Client: The target is a DUF3329 domain-containing protein from Paracoccaceae, possibly just one domain of it: MQILDPFHPMFERPVTRLLTTVLPILWSGLEFFVFNAPLWGAVFLVAGLYAGYMLYIVRPKGPDGGK

The starting design is a 94-residue minibinder: SNKEIAAILLGRIAEKLDRIRETAGRMGETAEPFEKFVEMMFKLFYIAAKYAESKGESAEEPIVRGLMFLLIYLSLQLEDGEAEDEELRRRALN

Predicted starting complex, target first:
């Protein structure tokens, strides 16, 4: 069962997708390089990459509209 | 202390989610995707915290940072949603 639903209508807005994808990745950079916390950097990186995959790759492949 | 800061941040996160639910409801939507993202992040924070503690490290400060991230994330999403809601209301009045 997916935790993040890429087909939710709120993700039609590009700002919502960008914030869910890019912001965790930027925060990952802070954890890795400012806070020197590679474990926590990996957490945010994985979250951002997962969101990016779901919102920009999986979302277009499911156009049959389970909304 | 970090525990007190975490409690304050959790309260503010809940407040932001409530505001997002209200704004989304006015647009005929739900806040479910934001709630699920927060839930996912909490699960990841828990897993990472257990790993860090198994290595003898404290997870309190990194969790506070993660809660600050979530508050910033929700604040930005709320601002975007309020701008969209205000635009729709303005069009409806005109």
């Amino acid at each position: 069962m997916q935790i993040l639903d890429p087909f939710h209508p709120m993700f039609e807005r590009p700002v919502t997708r960008l914030l869910t994808t890019v912001l965790p990745i930027l925060w990952s950079g802070l954890e890795f390089f400012v806070f020197n916390a590679p474990l926590w950097g990996a957490v945010f990186l994985v979250a951002g990459l997962y969101a990016g995959y779901m919102l920009y790759i999986v979302r277009p492949k499911g156009p049959d509209g389970g909304k | 202390s970090n525990k007190e800061i975490a409690a304050i941040l959790l309260g503010r996160i809940a407040e932001k989610l409530d505001r997002i639910r209200e704004t989304a409801g006015r647009m005929g939507e739900t806040a479910e995707p934001f709630e699920k993202f927060v839930e996912m992040m909490f699960k990841l924070f828990y897993i990472a915290a257990k790993y860090a503690e198994s290595k003898g490290e404290s997870a309190e400060e990194p969790i506070v940072r993660g809660l600050m991230f979530l508050l910033i994330y929700l604040s930005l999403q709320l601002e975007d949603g309020e701008a969209e809601d205000e635009e729709l209301r303005r069009r409806a009045l005109n």

Where do they meet?

Consultant: On a largely helical, hydrophobic target surface that includes Met10, Leu23, Trp27, Trp40 and Phe44, with polar groups at Arg13, Thr16, Thr20 and Glu31. The binder covers it with its second and third helices and a loop. Every structure and binding effect here is a computational prediction rather than a measurement.

Client: Taking the best design so far as our baseline, what does A59W do in the binder's third helix?

Consultant: Computed binding holds level, so Ala59 stays. Alanine rests against target Trp40, whereas the much larger tryptophan only grazes it.

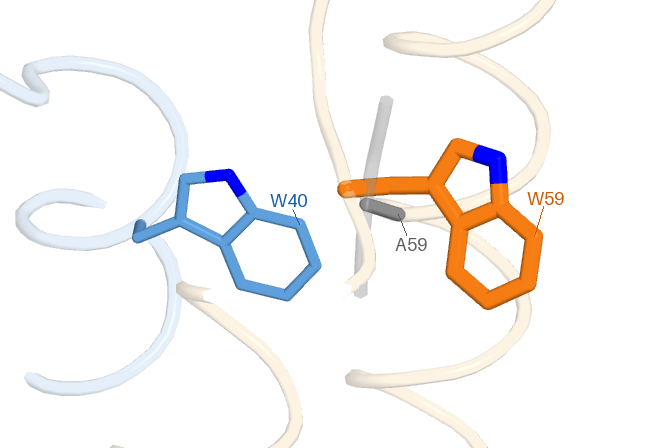
A59W beside target Trp40, with the old side chain gray, the new one orange and target residues blue. Dashes in these pictures mark polar contacts in a single prediction; the discussion ignores those that don't recur across predictions.

Client: And F69R, in the same helix?

Consultant: The predicted effect is negative. Phe69 lies against target Leu23, Pro24, Trp27 and Phe44. Arginine keeps the two aromatic partners and forms a salt bridge with target Glu31, but loses the others, and the pose shifts. The charge pair apparently cannot replace the lost hydrophobic fit.

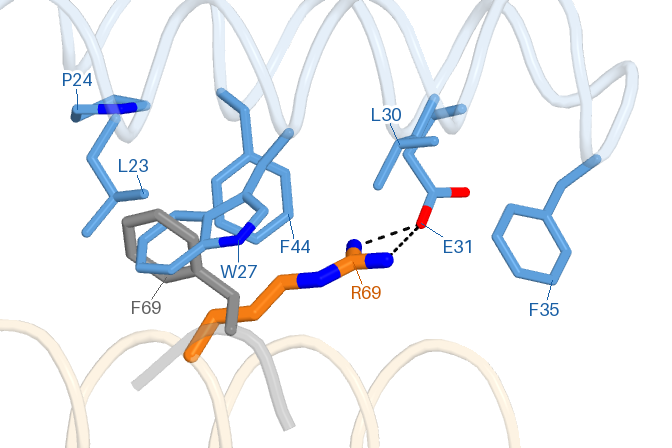
F69R among target Leu23, Pro24, Trp27, Glu31 and Phe44.

Client: What about the loop substitution E29V?

Consultant: It is superior by the score and becomes the baseline. Glutamate touches target Pro9 and Met10, valine only Pro9. The contacts don't explain the gain, though removing a charge beside nonpolar residues may help.

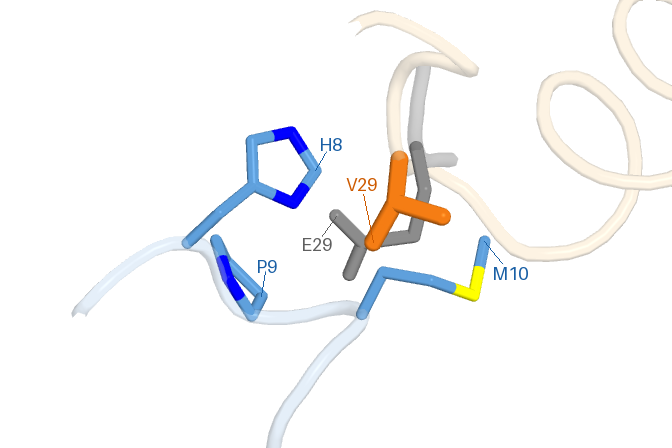
E29V near target His8, Pro9 and Met10.

Client: How does P33S fare in the second helix?

Consultant: Computed binding goes down sharply. Pro33 sits against target His8 and Phe11; serine retains only Phe11, and several distant contacts disappear. Proline's rigid ring may both fill this spot and set the local backbone shape.

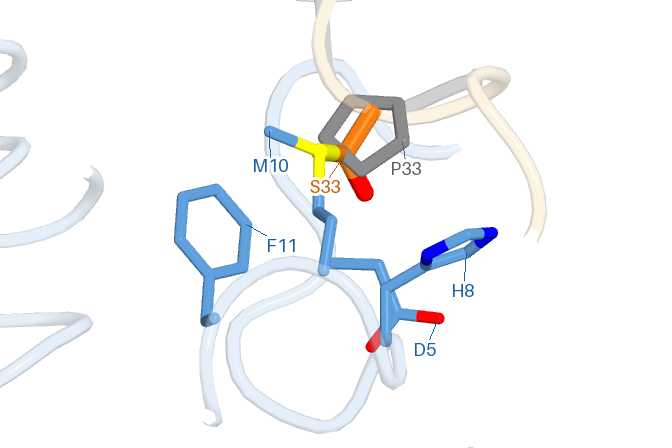
P33S with target His8, Met10 and Phe11.

Client: And M41A, further along that helix?

Consultant: That mutant is inferior by the score. Met41 reaches target Phe44 and Ala47, while alanine makes no lasting contact, and binder Phe37 and Met40 lose partners too. A long nonpolar side chain seems needed to span the gap.

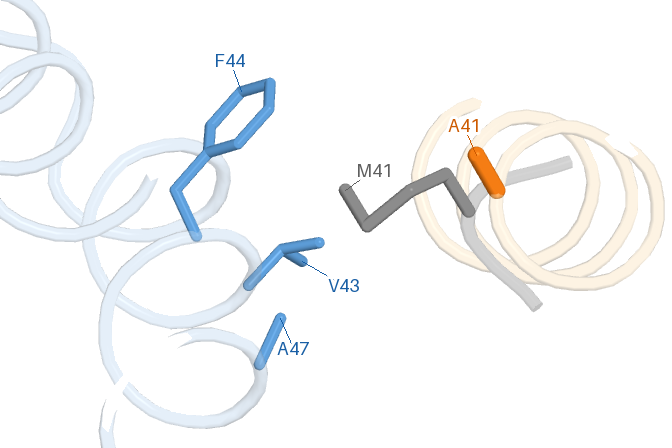
M41A facing target Val43, Phe44 and Ala47.

Client: What happens with K36S and A48G together?

Consultant: The predicted effect is positive, and both enter the baseline. Lys36 only brushes target Ile3 and Leu4, whereas serine hydrogen-bonds to the Leu4 backbone. Glycine largely gives up Ala48's packing against target Leu39 and Trp40. The hydrogen bond could help, but neither substitution can be credited separately.

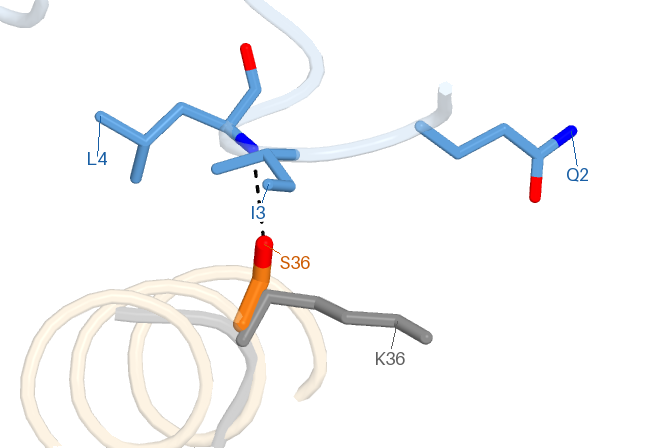
K36S beside target Gln2, Ile3 and Leu4.

Client: What does I5E do in the first helix?

Consultant: Computed binding goes up, so Glu5 is carried forward. Neither side chain has a stable contact with the target, and a few contacts elsewhere drop out, so the interface offers no explanation.

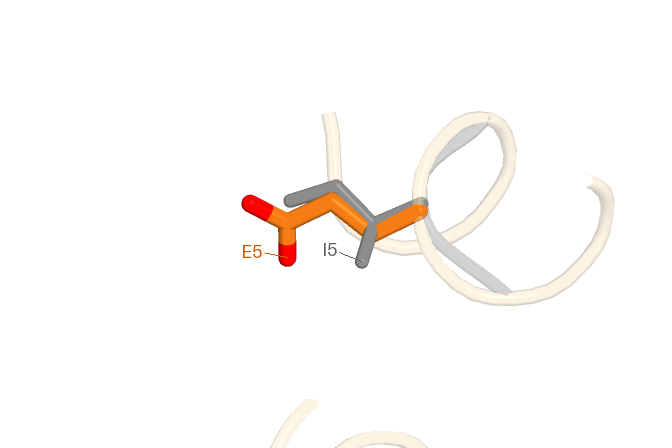
I5E, with no target residue close enough to draw.

Client: How about F69L?

Consultant: The predicted effect is strongly negative. Leucine still meets target Leu23, Trp27 and Phe44 but misses Pro24. Being hydrophobic is apparently insufficient here; the broad, flat phenyl ring probably fills the space better.

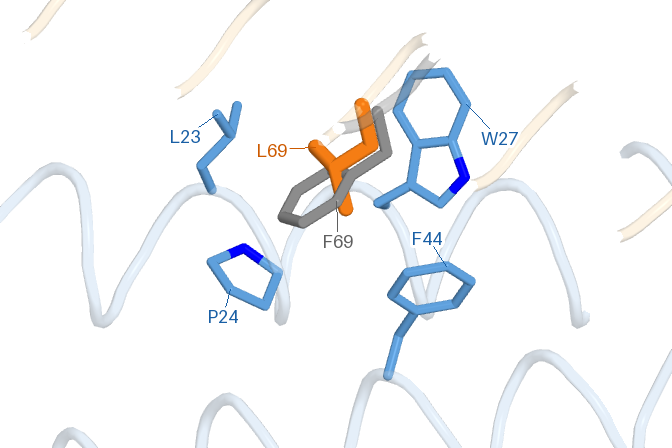
F69L amid target Leu23, Pro24, Trp27 and Phe44.

Client: And P33H combined with L76F?

Consultant: The pair is far inferior by the score. In the baseline, Pro33 contacts target His8 and Phe11, and Leu76 contacts target Leu19. The mutant has no reliable pose. The earlier serine result makes losing proline a suspect, but the phenylalanine may contribute.

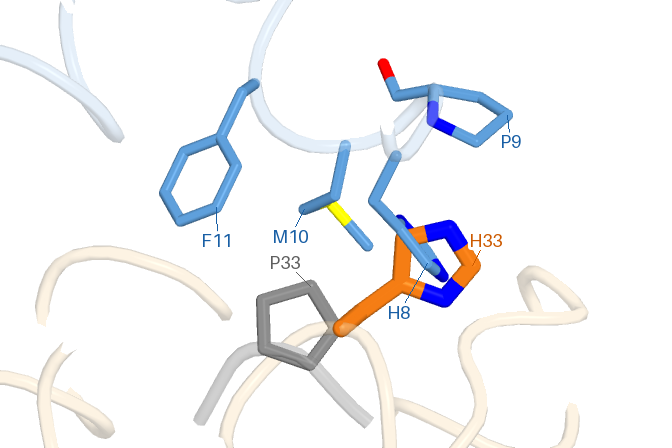
P33H laid onto the baseline pose, near target His8, Pro9, Met10 and Phe11.

Client: What comes of R65D in the third helix?

Consultant: Computed binding goes down steeply. Arg65 forms a salt bridge with target Glu31 and leans on Phe35; with aspartate, the binder cannot be placed confidently. A short acidic side chain would forfeit the bridge and could repel Glu31.

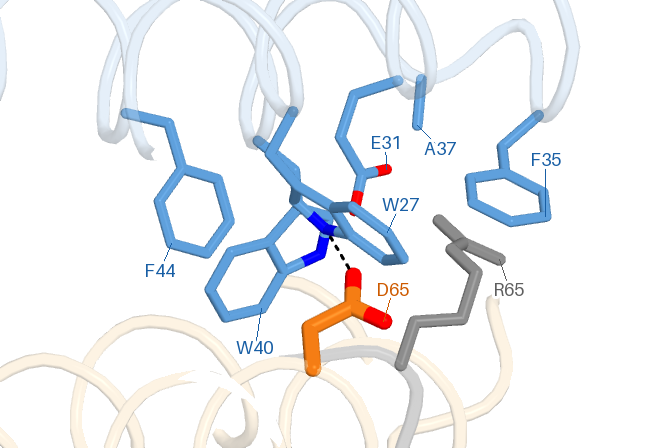
R65D with target Trp27, Glu31, Phe35 and Trp40.

Client: And G81L?

Consultant: Its predicted effect is positive, and Leu81 joins the baseline. Glycine hardly reaches target Arg13, while leucine nestles against both Arg13 and Met10. Binder Val29 and Pro33 also pick up Met10, suggesting that leucine completes a hydrophobic cluster around it.

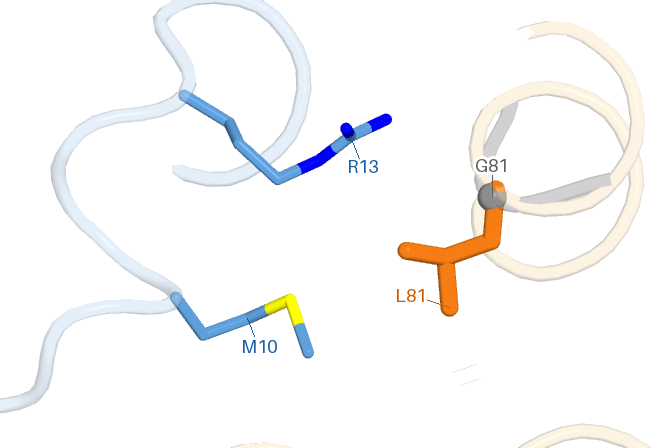
G81L next to target Met10 and Arg13.

Client: What does nearby Q77E do?

Consultant: It ties with the baseline by the score, so Gln77 remains. Glutamine hydrogen-bonds to target Thr20 and to Thr16's side chain and backbone. Glutamate keeps a bond to Thr16 and gains a salt bridge with target Arg13, while binder Asp80 loses its backbone hydrogen bond to that arginine. The trades seem to cancel.

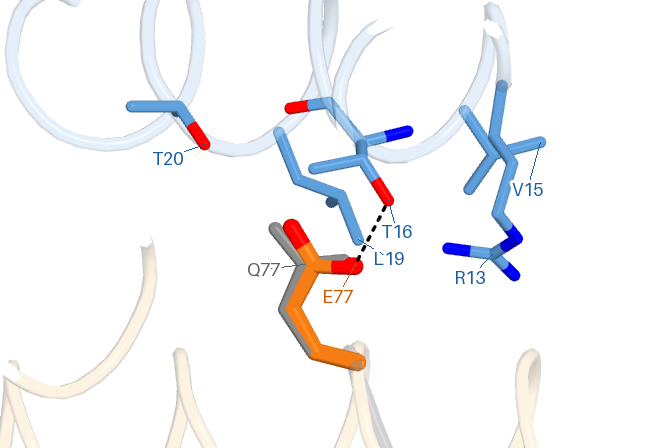
Q77E among target Arg13, Thr16, Leu19 and Thr20.

Client: What about S36W?

Consultant: The predicted effect is neutral, and Ser36 is kept. Its hydrogen bond to the target's Leu4 backbone, present in this baseline, gives way to tryptophan packing against Leu4, Asp5 and His8. Either arrangement appears to serve.

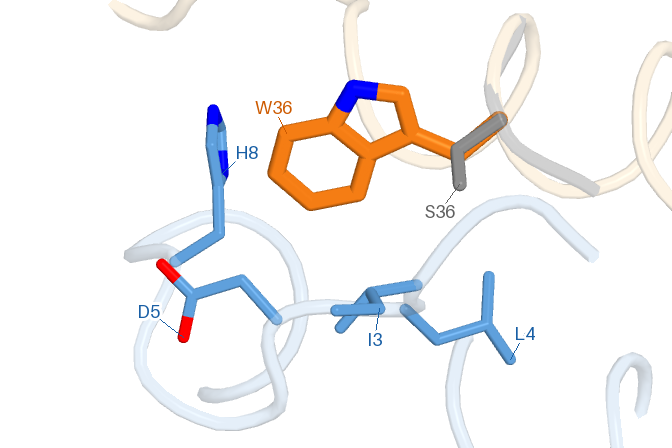
S36W alongside target Ile3, Leu4, Asp5 and His8.

Client: How do F69H and L81N fare together?

Consultant: Computed binding goes down heavily, and no dependable pose emerges. Polar side chains replace both Phe69, in the target's hydrophobic patch around Trp27, and Leu81, against target Met10 and Arg13. Either could be responsible, although position 69 has already proved sensitive.

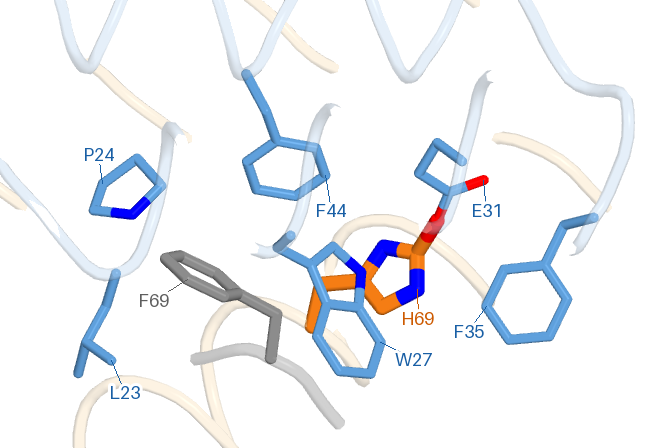
F69H surrounded by target Leu23, Pro24, Trp27 and Phe44.

Client: And F45E in the second helix?

Consultant: By the score it is greatly inferior. Phe45 covers target Val43 and Phe44, and the glutamate mutant has no trustworthy placement. Burying a charge against those nonpolar side chains is probably too costly.

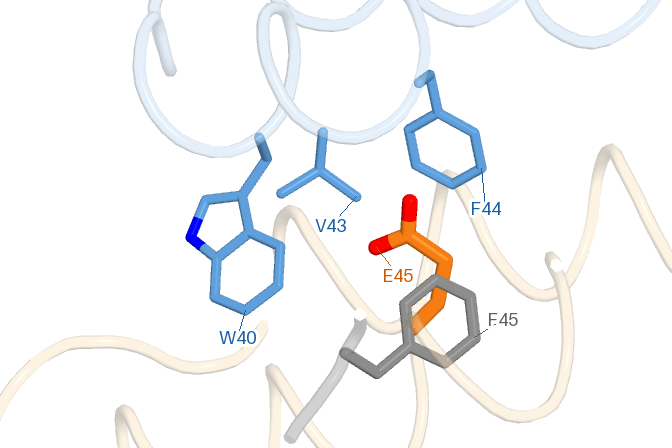
F45E laid onto the baseline pose, by target Trp40, Val43 and Phe44.

Client: What is the result of P62I?

Consultant: A large negative effect is predicted. Both proline and isoleucine touch target Trp40, and the mutant even adds a backbone hydrogen bond to it, though binder Ala59 loses that partner. These contacts hardly account for the drop; proline may be shaping this part of the third helix.

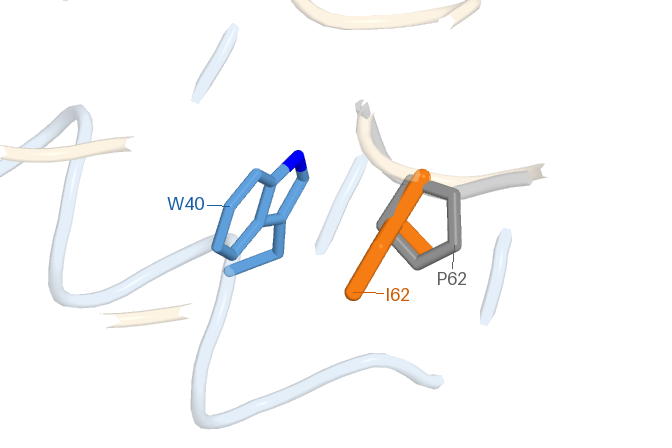
P62I against target Trp40.

Client: And L76N?

Consultant: Computed binding is about the same, so Leu76 stays. Asparagine lies against target Leu19 as leucine does, suggesting that this contact need not be hydrophobic.

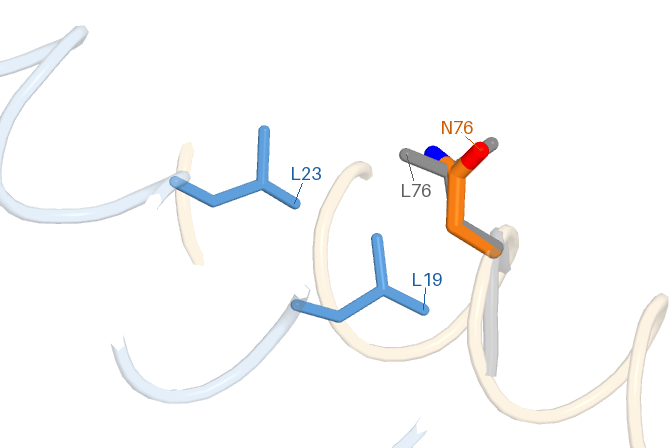
L76N near target Leu19 and Leu23.

Client: What does L81M change?

Consultant: The score shows no real difference, leaving Leu81 in place. Methionine keeps target Met10 but lets go of Arg13, so nonpolar contact with Met10 may be the part that matters.

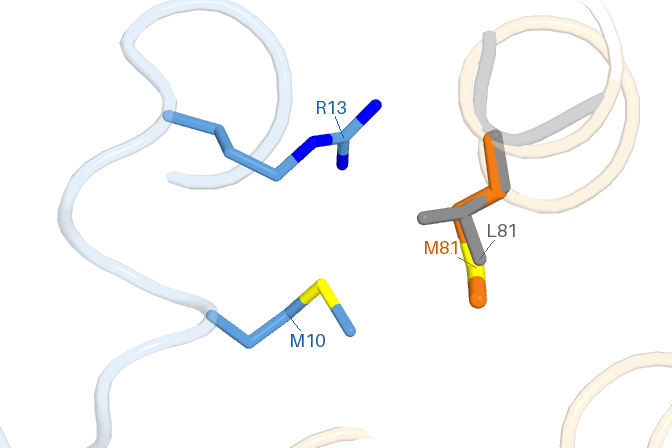
L81M with target Met10 and Arg13.

Client: How about Y51F in the second helix?

Consultant: The predicted effect is negligible, and Tyr51 is retained. Both rings rest on target Leu39, so the hydroxyl looks dispensable.

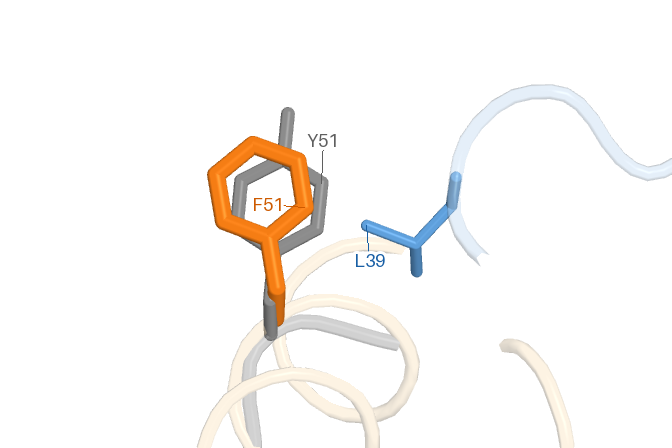
Y51F beside target Leu39.

Client: Which design comes out best overall?

Consultant: The one carrying I5E, E29V, K36S, A48G and G81L. It is far superior to the start by the score, with a confidently predicted interface: SNKEEAAILLGRIAEKLDRIRETAGRMGVTAEPFESFVEMMFKLFYIGAKYAESKGESAEEPIVRGLMFLLIYLSLQLEDLEAEDEELRRRALN

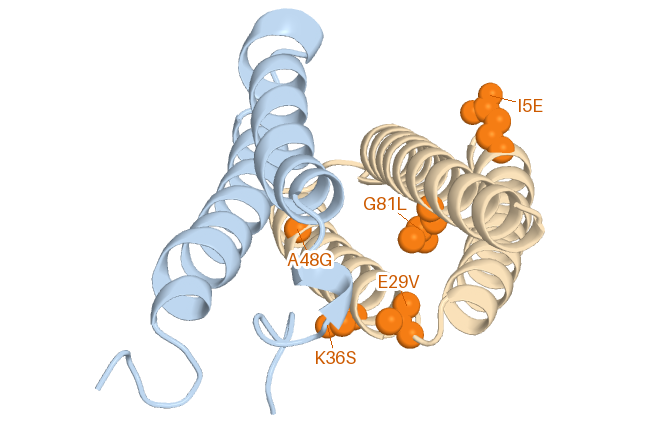
The final complex, with the target pale blue, the binder pale orange and side chains that differ from the start as orange spheres.

Client: So what does this target want from a binder?

Consultant: The predictions favor a well-fitted hydrophobic core: binder Phe69 against target Leu23, Pro24, Trp27 and Phe44, with Phe45 and Met41 covering the stretch from Val43 to Ala47. They also favor Arg65 opposite target Glu31, prolines at binder positions 33 and 62, and leucine or methionine at 81 against target Met10. Binder Tyr73, Gln77, Asp80 and Glu84 supply polar contacts to target Thr20, Thr16 and Arg13, though of these only position 77 is varied here.

Binder positions 36, 51, 59, 76 and 77 tolerate the alternatives tried. The predictions argue against shrinking or charging the core, reversing the charge at 65, or replacing either proline, even when a substitution offers a new salt bridge or hydrogen bond.